# Antibody binding to a MoaD/ThiS family protein

The surface under study on this MoaD/ThiS family protein, from a Candidatus Bathyarchaeota archaeon, consists mostly of β-strands and their connecting loops. The binder is an antibody Fv. All structures and binding effects here come from computation, and none is an experimental finding.

Target sequence: MLARVVVRFFAWLREEIGVSEIVLDGLGSLADLLSDIRKSLGSRSGAIFEDDGSLRNNVVIAINNRIVSSERSFERISLRDGDIIDIMPLGSGG

Starting Fv: VH: QVQLVQSGSELKKPGASVKVSCKASGYDFTDWATHWVRQAPGQGLEWMGWIFVLTGIPTYADDFKGRFVFSLDTSVSTAYLQISSLKAEDTAVYYCARSGDGGASFGYWGQGTLVTVSS VL: DIVMTQSPLSLPVTPGEPASISCKSSQSYLGNDFNYLLLAWYLQKPGQSPQLLIYWASTRASGVPDRFSGSGSGTDFTLKISRVEAEDVGVYYCKQAYMENAFGQGTKLEIK

The predicted pose of the binder on its target:
């Protein structure tokens, strides 16, 4: 089943990205989500991703207030309809 | 089996400080945000903000930027709410909460801590 | 700033009869097709902490009886109780979670 989700950006990421939130649908996994976000952001994707496509080590991702960015395999993290995905900087002052 | 157990009621004078604790059990405390909610006597619920354990970064609702400070002690799986320069209008029950299964909904609540501020 | 407005604020009900509570947001926050994703309902029974009843506007939380149902879209949401029981007494709150959480002012359900 493909999911419709809400992605929220926090702190200085909102200014770097240019929006506070986006709604995405047709997604199966967190890996699909991150791929779509990276493509959508184009040159601004460096705020969240390293050049090799991996997450920057100062970025935290939570699904429904549970942190998942330390997981080994994002393709195995299934998204569900209505999931709230928060993307936050680690250790940055507010 | 998720539990949030809060510290006992407090009676304070205006100008004092108070620190409310919220001890978590039954889950990996470092994986979840803790939210704080205020309820003044006879009034509705007000969201005060939240803090992620891993980042240690609090977010405050606009009305709670200033005298209200969220903090954590991961060694005892405990979140704290500190209120400085107490005013009579700070008299309320303060709840901690954790999200549940979807929609940023609050599935788990502490029992509440009454803080009374009177002269 | 999004304000959630409930009506009625006081709801006396005869046991066994239906009840209906309205919740309206002051503006759309994700777009009318998506606002429901952040809409939840809570019950606070006398002397107790709030408890989650409904999330995603219409999905019952675990353990919530099927006499409780939620519906709505856009900025208008409704909680219904098909047959009110004595243990349903308390204050009902809607809440949205867009950027900041905002609760409605509450609807006090009483047995008359």
């Amino acid at each position: 089943m493909l999911a419709r989700v809400v992605v929220r950006f926090f702190a200085w990421l909102r200014e770097e990205i240019g929006v506070s939130e986006i709604v995405l649908d047709g997604l199966g996994s967190l890996a699909d989500l991150l791929s779509d976000i990276r493509k959508s952001l184009g040159s601004r994707s460096g705020a969240i991703f390293e050049d090799d496509g991996s997450l920057r080590n100062n970025v935290v991702i939570a699904i429904n207030n549970r942190i998942v960015s330390s997981e080994r395999s994002f393709e195995r993290i299934s998204l569900r309809d209505g999931d709230i995905i928060d993307i936050m900087p680690l250790g940055s002052g507010g | 089996q998720v539990q949030l157990v809060q510290s006992g009621s407090e009676l304070k004078k205006p100008g004092a400080s108070v620190k409310v604790s919220c001890k978590a059990s039954g889950y990996d405390f470092t994986d979840w945000a803790t939210h704080w909610v205020r309820q003044a006597p006879g009034q509705g619920l007000e969201w005060m903000g939240w803090i992620f354990v891993l980042t240690g970064i609090p977010t405050y609702a606009d009305d709670f930027k200033g005298r209200f400070v969220f903090s954590l002690d991961t060694s005892v799986s405990t979140a704290y709410l500190q209120i400085s320069s107490l005013k009579a209008e700070d008299t309320a029950v303060y709840y901690c909460a954790r999200s549940g299964d979807g929609g940023a909904s609050f599935g788990y609540w502490g029992q509440g801590t009454l803080v009374t501020v009177s002269s | 700033d999004i304000v959630m407005t409930q009506s009625p604020l006081s709801l006396p009900v005869t046991p066994g009869e239906p009840a209906s509570i309205s919740c309206k947001s002051s503006q759309s926050y994700l777009g009318n097709d998506f606002n429901y994703l952040l809409l939840a309902w809570y019950l606070q029974k006398p002397g107790q902490s709030p408890q989650l009843l409904i999330y995603w506007a219409s999905t019952r939380a675990s353990g919530v009886p099927d006499r409780f149902s939620g519906s709505g879209s856009g900025t208008d949401f409704t909680l219904k109780i098909s047959r009110v029981e004595a243990e349903d007494v308390g204050v009902y709150y809607c809440k949205q979670a867009y950027m900041e959480n905002a609760f409605g002012q509450g609807t006090k359900l009483e047995i008359k």

Numbering is sequential along each chain. Each variant is built on, and compared with, the best design so far, called the incumbent.

## CDR-H2 and the surrounding loops

Substituting heavy-chain Phe52 to Tyr and Thr55 to Ile appears beneficial to predicted binding. The starting Fv has no reliable placement on the target, but this variant does. Heavy-chain Tyr52 lies against target Ala62, Asn65, Ile67 and Met88 and hydrogen-bonds to Asn65, while heavy-chain Ile55 meets target Val60 and Met88. A ring with a polar tip and a more hydrophobic neighbour plausibly suit this largely nonpolar patch, though their contributions cannot be separated. Both carry forward.

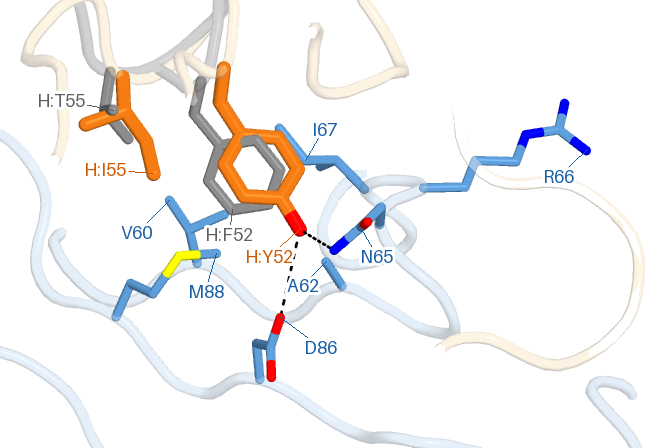
Heavy-chain Phe52 to Tyr and Thr55 to Ile near target Val60, Asn65, Ile67 and Met88, with old side chains gray, new ones orange and target residues blue. Only one of the repeated predictions is pictured each time, with dashes for its possible hydrogen bonds; a bond that most other predictions lack is treated as absent in the text.

Between the incumbent and a variant with heavy-chain Tyr52 to Val and Gly103 to Leu, the better predicted binder is the incumbent, by far. The variant has no dependable pose. Valine lacks tyrosine's reach and hydroxyl, and leucine adds bulk where glycine only grazes target Asn64, Asn65 and Ile84. Either could be responsible.

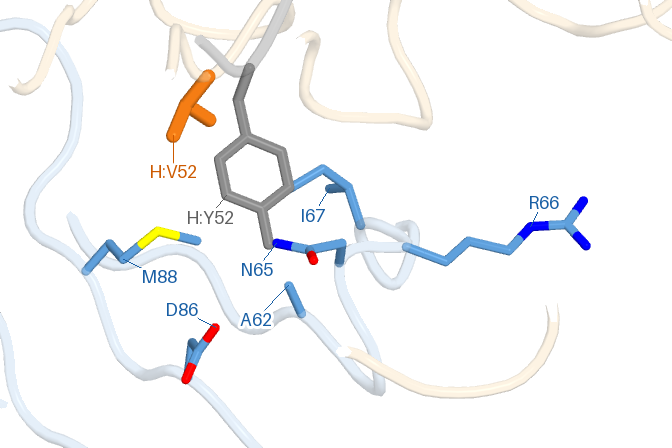
Heavy-chain Tyr52 to Val near target Ala62, Asn65, Ile67 and Met88.

Versus the incumbent, the variant with heavy-chain Tyr52 to Trp and light-chain Tyr29 to Arg is probably the weaker binder. Its placement is uncertain. Tryptophan is aromatic but larger, and may not reproduce the hydrogen bond to target Asn65. The arginine replaces a slight contact with target Glu21, and its complementary charge does not rescue the pair.

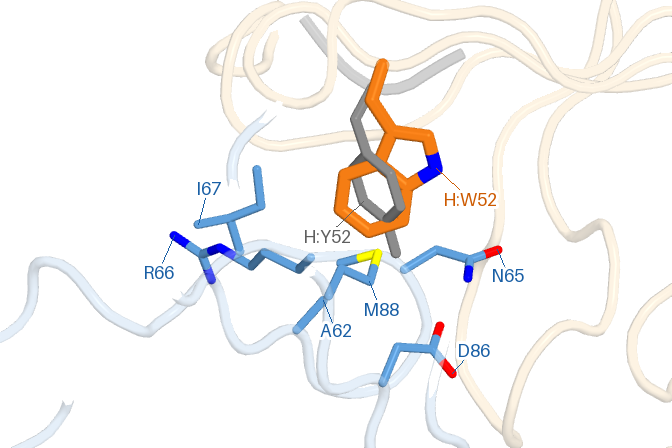
Heavy-chain Tyr52 to Trp near target Ala62, Asn65, Ile67 and Met88.

Once heavy-chain Ile55 to Val and Ser99 to Arg are introduced, the predicted interaction weakens sharply. No clear binding mode remains. Valine offers one carbon fewer to target Val60 and Met88, and arginine may be too long for the spot where serine hydrogen-bonds to target Asn65.

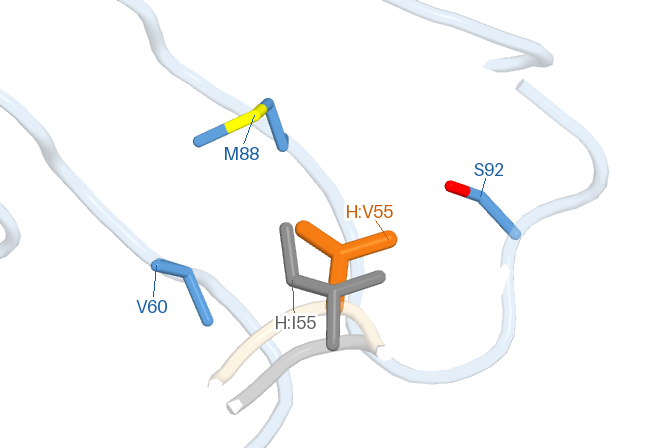
Heavy-chain Ile55 to Val near target Val60 and Met88, overlaid on the incumbent's pose.

With heavy-chain Tyr52 to Asp and light-chain Tyr36 to Lys, the modelled complex seems much more loosely bound. The Fv's position is unresolved. Light-chain Tyr36 only brushes target Arg4 and Asp81, so the likelier cause is trading the well-packed heavy-chain ring for a short, charged group.

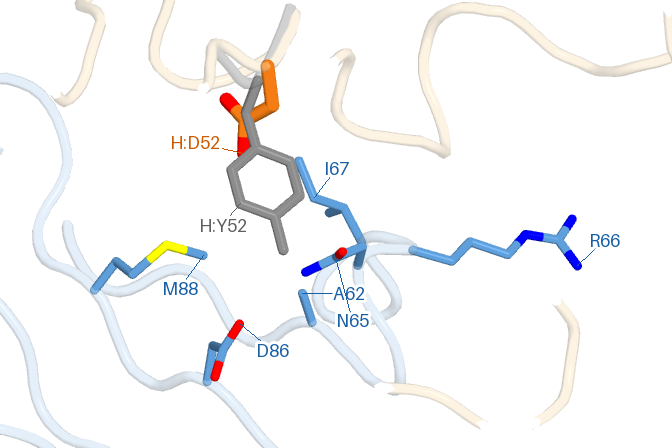
Heavy-chain Tyr52 to Asp near target Ala62, Asn65, Ile67 and Met88, overlaid on the incumbent's pose.

Substituting heavy-chain Leu54 to Asp and light-chain Leu37 to Val appears highly detrimental to predicted binding. The variant finds no reliable pose. In the incumbent, the heavy-chain leucine covers target Ile67, and the light-chain one rests on target Arg4, Val6 and Gly82. Charging the first and shortening the second presumably costs packing on both sides.

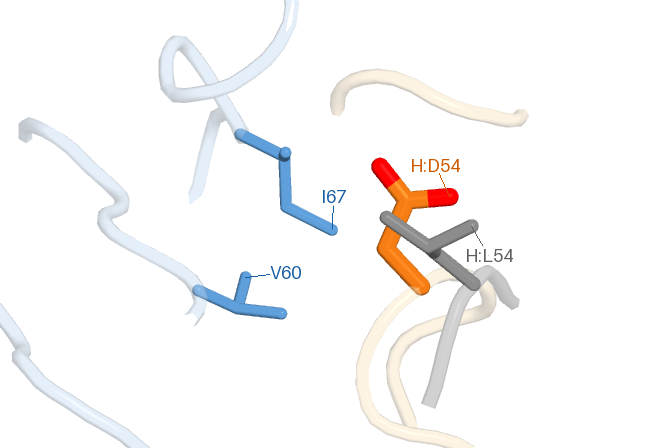
Heavy-chain Leu54 to Asp near target Val60 and Ile67, overlaid on the incumbent's pose.

Of the incumbent and a variant with heavy-chain Tyr52 to Ser and light-chain Met99 to Thr, the incumbent is predicted to bind far better. The variant cannot be placed with confidence. Serine keeps a hydroxyl but has no ring to cover target Ile67 and Met88. Threonine is also shorter than the methionine lying against target Arg8 and Ser20.

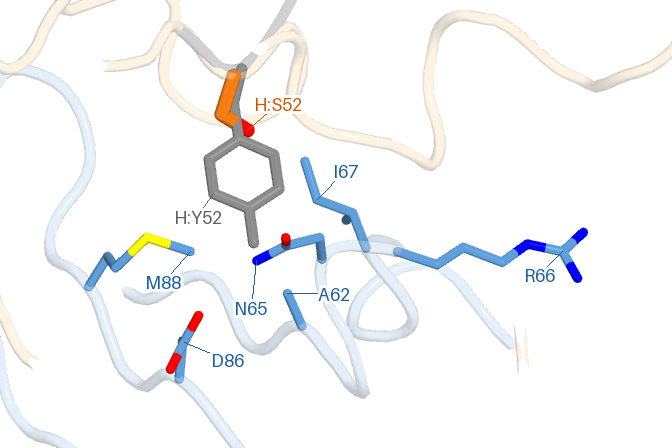
Heavy-chain Tyr52 to Ser near target Asn65, Ile67 and Met88, overlaid on the incumbent's pose.

## The light-chain loops and CDR-H3

Against the incumbent, the variant with light-chain Gly31 to Asp and Ala97 to Asp is expected to be much the stronger binder. In CDR-L1, light-chain Asp31 forms a salt bridge with target Arg4, where glycine had no steady contact. In CDR-L3, position 97 loses its backbone hydrogen bond to target Arg8 and only skims Ile84.

The surroundings shift too. Heavy-chain Ser99 moves its hydrogen bond from target Asn65 to the Asn64 backbone, light-chain Leu38 reaches target Gly82, and light-chain Trp56 moves from target Asp81 to Arg80. The gain may reflect this resettling as much as the charge pair. Both substitutions carry forward.

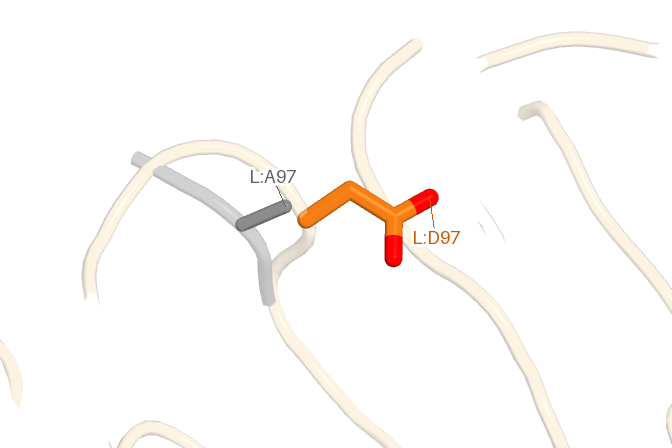
Light-chain Ala97 to Asp, with the earlier binder overlaid on the variant's pose and no target residue close enough to draw.

Once heavy-chain Ser99 to Leu and Gly103 to Tyr enter CDR-H3, the computed interaction weakens greatly. Leucine packs against target Asn64 and Asn65 but cannot make serine's hydrogen bond, and the tyrosine hardly reaches Asn64. Heavy-chain Tyr52 gains a hydrogen bond to target Asp86, without offsetting the loss. The asparagines may need a small polar partner.

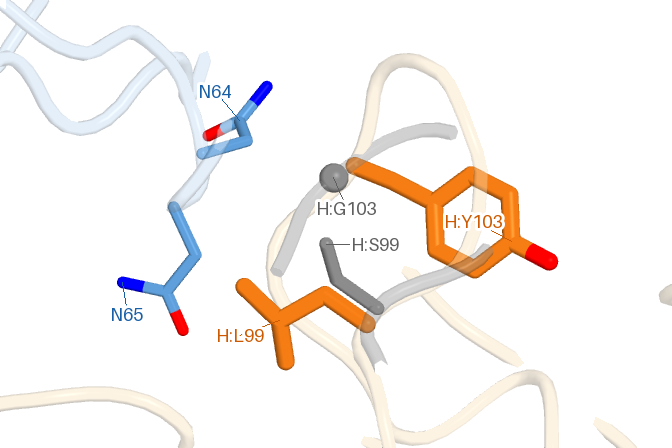
Heavy-chain Ser99 to Leu and Gly103 to Tyr near target Asn64 and Asn65.

With heavy-chain Ala104 to Pro and light-chain Tyr98 to Ser, the predicted complex seems more tightly bound. Proline keeps alanine's contact with target Asn64 and adds Ile84. Serine only grazes target Arg8, giving up tyrosine's packing on Val6, Arg8 and Glu21 and its hydrogen bonds to the latter two.

Elsewhere, heavy-chain Ser99 regains its bond to target Asn65, the heavy-chain Gly102 backbone bonds to target Arg80, and light-chain Trp56 bonds to the target Gly82 backbone. Proline may stiffen CDR-H3, or removing the tyrosine may let the Fv seat better. Both substitutions are kept.

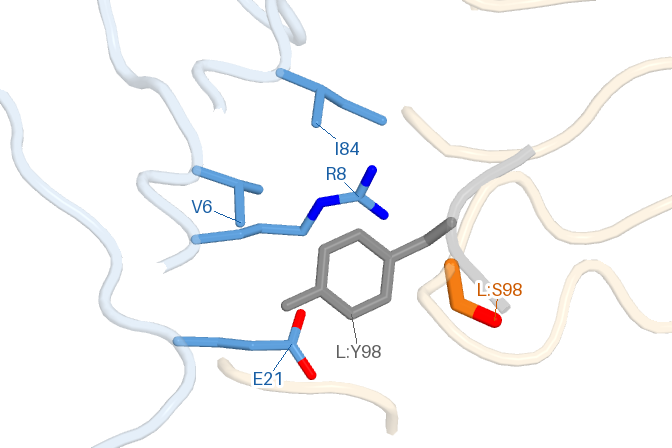
Light-chain Tyr98 to Ser near target Val6, Arg8, Glu21 and Ile84.

Substituting heavy-chain Gly103 to Gln and Pro104 to Trp appears detrimental to modelled binding. Glutamine, like glycine, makes only glancing contact. Tryptophan touches more than proline, adding target Arg8 and Asn65, but heavy-chain Ser99 loses its bond to the target Asn64 backbone and light-chain Trp56 leaves target Arg80. Extra bulk seems to displace useful contacts.

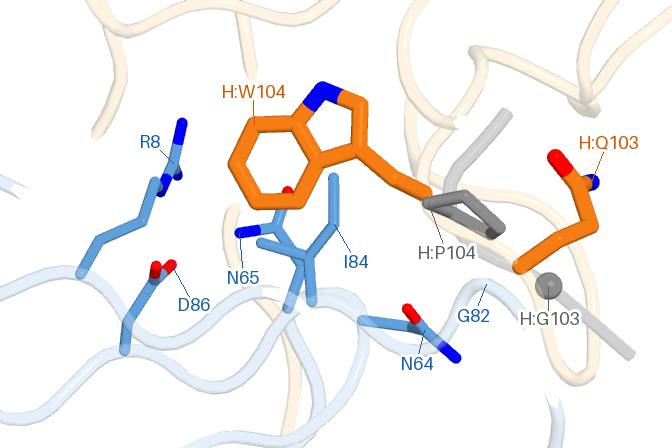
Heavy-chain Pro104 to Trp and Gly103 to Gln near target Arg8, Asn64, Asn65 and Ile84.

## CDR-H1 and other loop positions

Of the incumbent and a variant with heavy-chain Asp31 to Glu and light-chain Ala61 to Leu, neither is predicted to be the better binder. The longer glutamate forms a salt bridge with target Arg66 and keeps the backbone-to-backbone hydrogen bond with Ile67. Light-chain position 61 has no steady target contact either way. The incumbent stays.

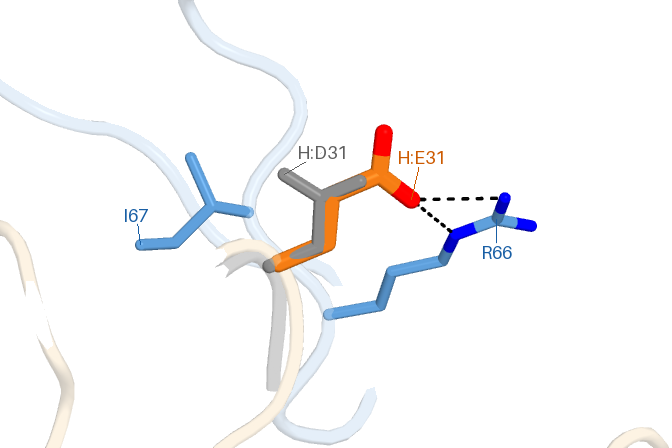
Heavy-chain Asp31 to Glu near target Arg66 and Ile67.

Versus the incumbent, the variant with heavy-chain Asp31 to Glu and light-chain Glu100 to Asp is probably an equally good binder in the model. The bridge to target Arg66 recurs, and neither light-chain acid engages the target steadily. The bridge may add little because water competes for both charges.

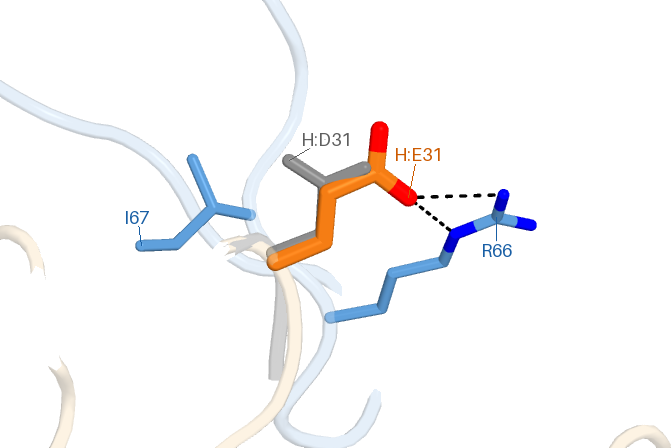
Heavy-chain Asp31 to Glu beside target Arg66 and Ile67.

Once heavy-chain Asp31 to Glu is paired with light-chain Met99 to Glu, the predicted interaction persists essentially unaltered. The heavy-chain glutamate again bridges to target Arg66. The light-chain glutamate trades packing on target Arg8, Phe10 and Glu21 for a salt bridge with Arg14, but sits near the like charge of Glu21. These effects may cancel.

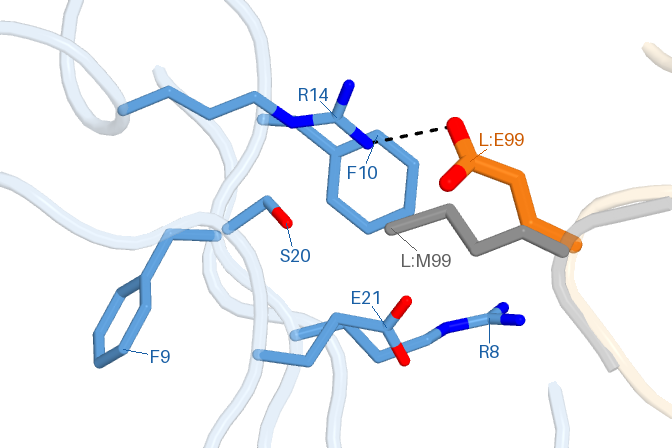
Light-chain Met99 to Glu near target Arg8, Phe10, Arg14 and Glu21.

With heavy-chain Gly102 to Gln and light-chain Met99 to Gln, the computed complex seems about as tightly bound. Heavy-chain position 102 still hydrogen-bonds to target Arg80, now through its side chain. The light-chain glutamine keeps contact with target Arg8 and Glu21, leaves Phe10 and hydrogen-bonds to Glu21. The exchanges look even, and neither is adopted.

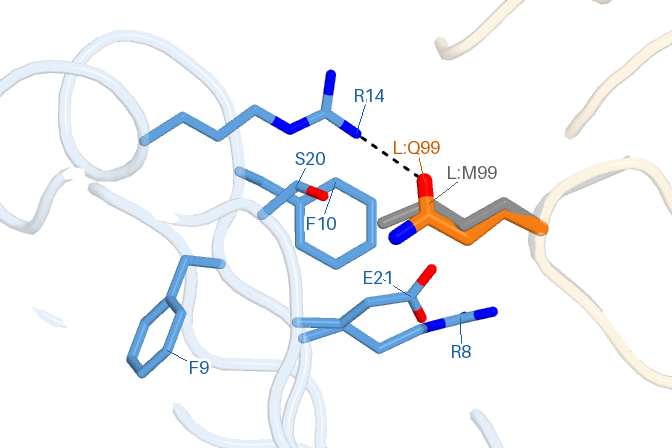
Light-chain Met99 to Gln near target Arg8, Phe10 and Glu21.

Substituting heavy-chain Asp31 to Tyr and light-chain Ser98 to Trp appears unfavorable for predicted binding. Tyrosine keeps the backbone bond to target Ile67 and adds packing there. Tryptophan, where serine grazed target Arg8, presses on Glu21, and light-chain Tyr29 and Met99 both lose their contacts with that residue. This apparent crowding may outweigh the return of light-chain Asp31's bridge to target Arg4, which the incumbent no longer makes.

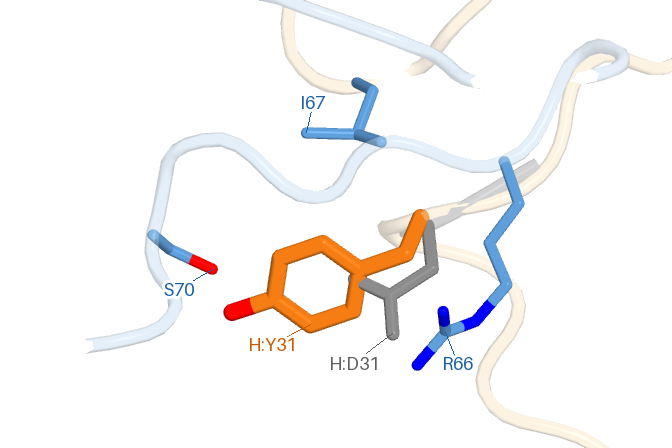
Heavy-chain Asp31 to Tyr near target Arg66, Ile67 and Ser70.

## CDR-H2 and CDR-H3

Between the incumbent and a variant with heavy-chain Tyr52 to Ser and Ile55 to Val, the better predicted binder is the incumbent, by a wide margin. The variant has no trustworthy pose. Both substitutions shrink side chains that share target Met88, probably leaving the nonpolar patch poorly covered.

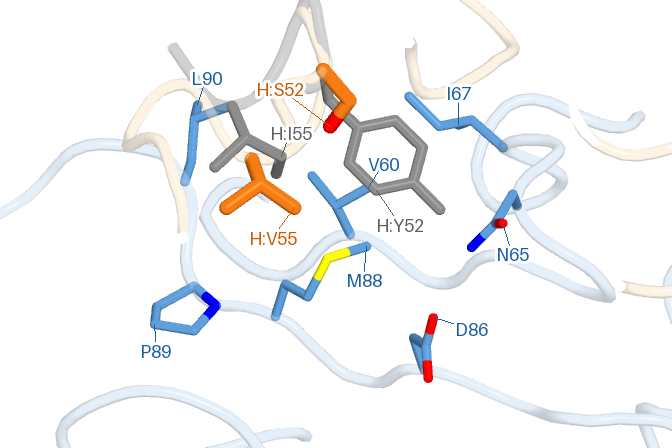
Heavy-chain Tyr52 to Ser and Ile55 to Val near target Val60, Asn65, Ile67 and Met88, overlaid on the incumbent's pose.

Versus the incumbent, the variant with heavy-chain Ser99 to Asp and Gly102 to Trp is predicted to be a far weaker binder. Its placement is unresolved. Charged aspartate cannot donate a hydrogen bond to the target Asn64 backbone as serine does, and tryptophan may disturb the loop where glycine's backbone meets target Arg80.

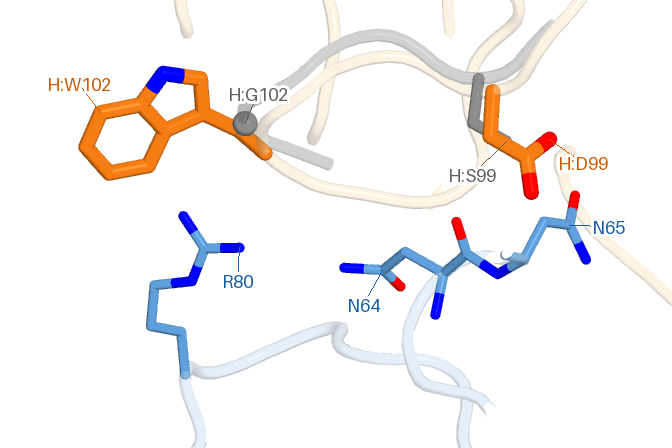
Heavy-chain Gly102 to Trp and Ser99 to Asp near target Asn64, Asn65 and Arg80, overlaid on the incumbent's pose.

## What the target wants from a binder

The best design carries heavy-chain Tyr52, Ile55 and Pro104 with light-chain Asp31, Asp97 and Ser98. It has a confidently modelled interface and is predicted to bind far better than the start.

Final Fv: VH: QVQLVQSGSELKKPGASVKVSCKASGYDFTDWATHWVRQAPGQGLEWMGWIYVLIGIPTYADDFKGRFVFSLDTSVSTAYLQISSLKAEDTAVYYCARSGDGGPSFGYWGQGTLVTVSS VL: DIVMTQSPLSLPVTPGEPASISCKSSQSYLDNDFNYLLLAWYLQKPGQSPQLLIYWASTRASGVPDRFSGSGSGTDFTLKISRVEAEDVGVYYCKQDSMENAFGQGTKLEIK

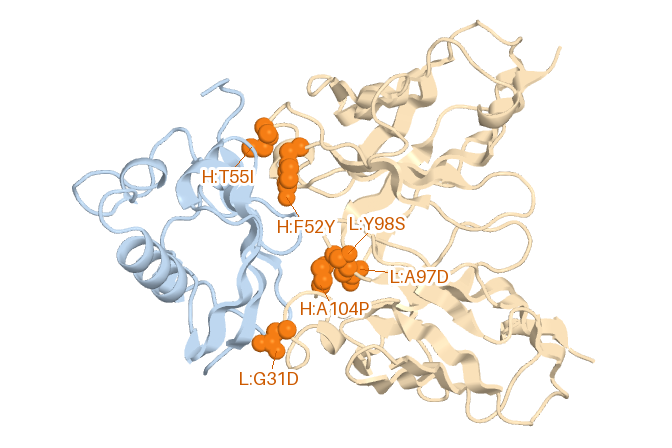
The final complex, with the target pale blue, the binder pale orange and side chains that differ from the start as orange spheres.

Because substitutions come in pairs, individual preferences are inferences. The predictions favor covering target Val60, Ala62, Ile67 and Met88 with heavy-chain Tyr52 and the aliphatic Leu54 and Ile55. Target Asn65 is a hydrogen-bonding hub, met by heavy-chain His35, Tyr52, Ser99 and the Ala33 backbone. Beside it, the predictions favor a compact CDR-H3: small, neutral Ser99, glycine at 103, and Pro104 against target Asn64 and Ile84.

Light-chain Leu30, Phe34, Leu37, Leu38 and Trp56 supply nonpolar cover around target Val6, Val23 and Gly82. The light-chain Asp31 and Asp97 pair is favored, although the final pose lacks the bridge to target Arg4. Light-chain position 99 tolerates Met, Glu or Gln, and a salt bridge to target Arg66 brings no predicted gain.

The predictions argue against shrinking or charging the CDR-H2 residues, replacing heavy-chain Tyr52 even with tryptophan, putting bulk or charge at heavy-chain position 99, and adding large rings to CDR-H3 or light-chain position 98.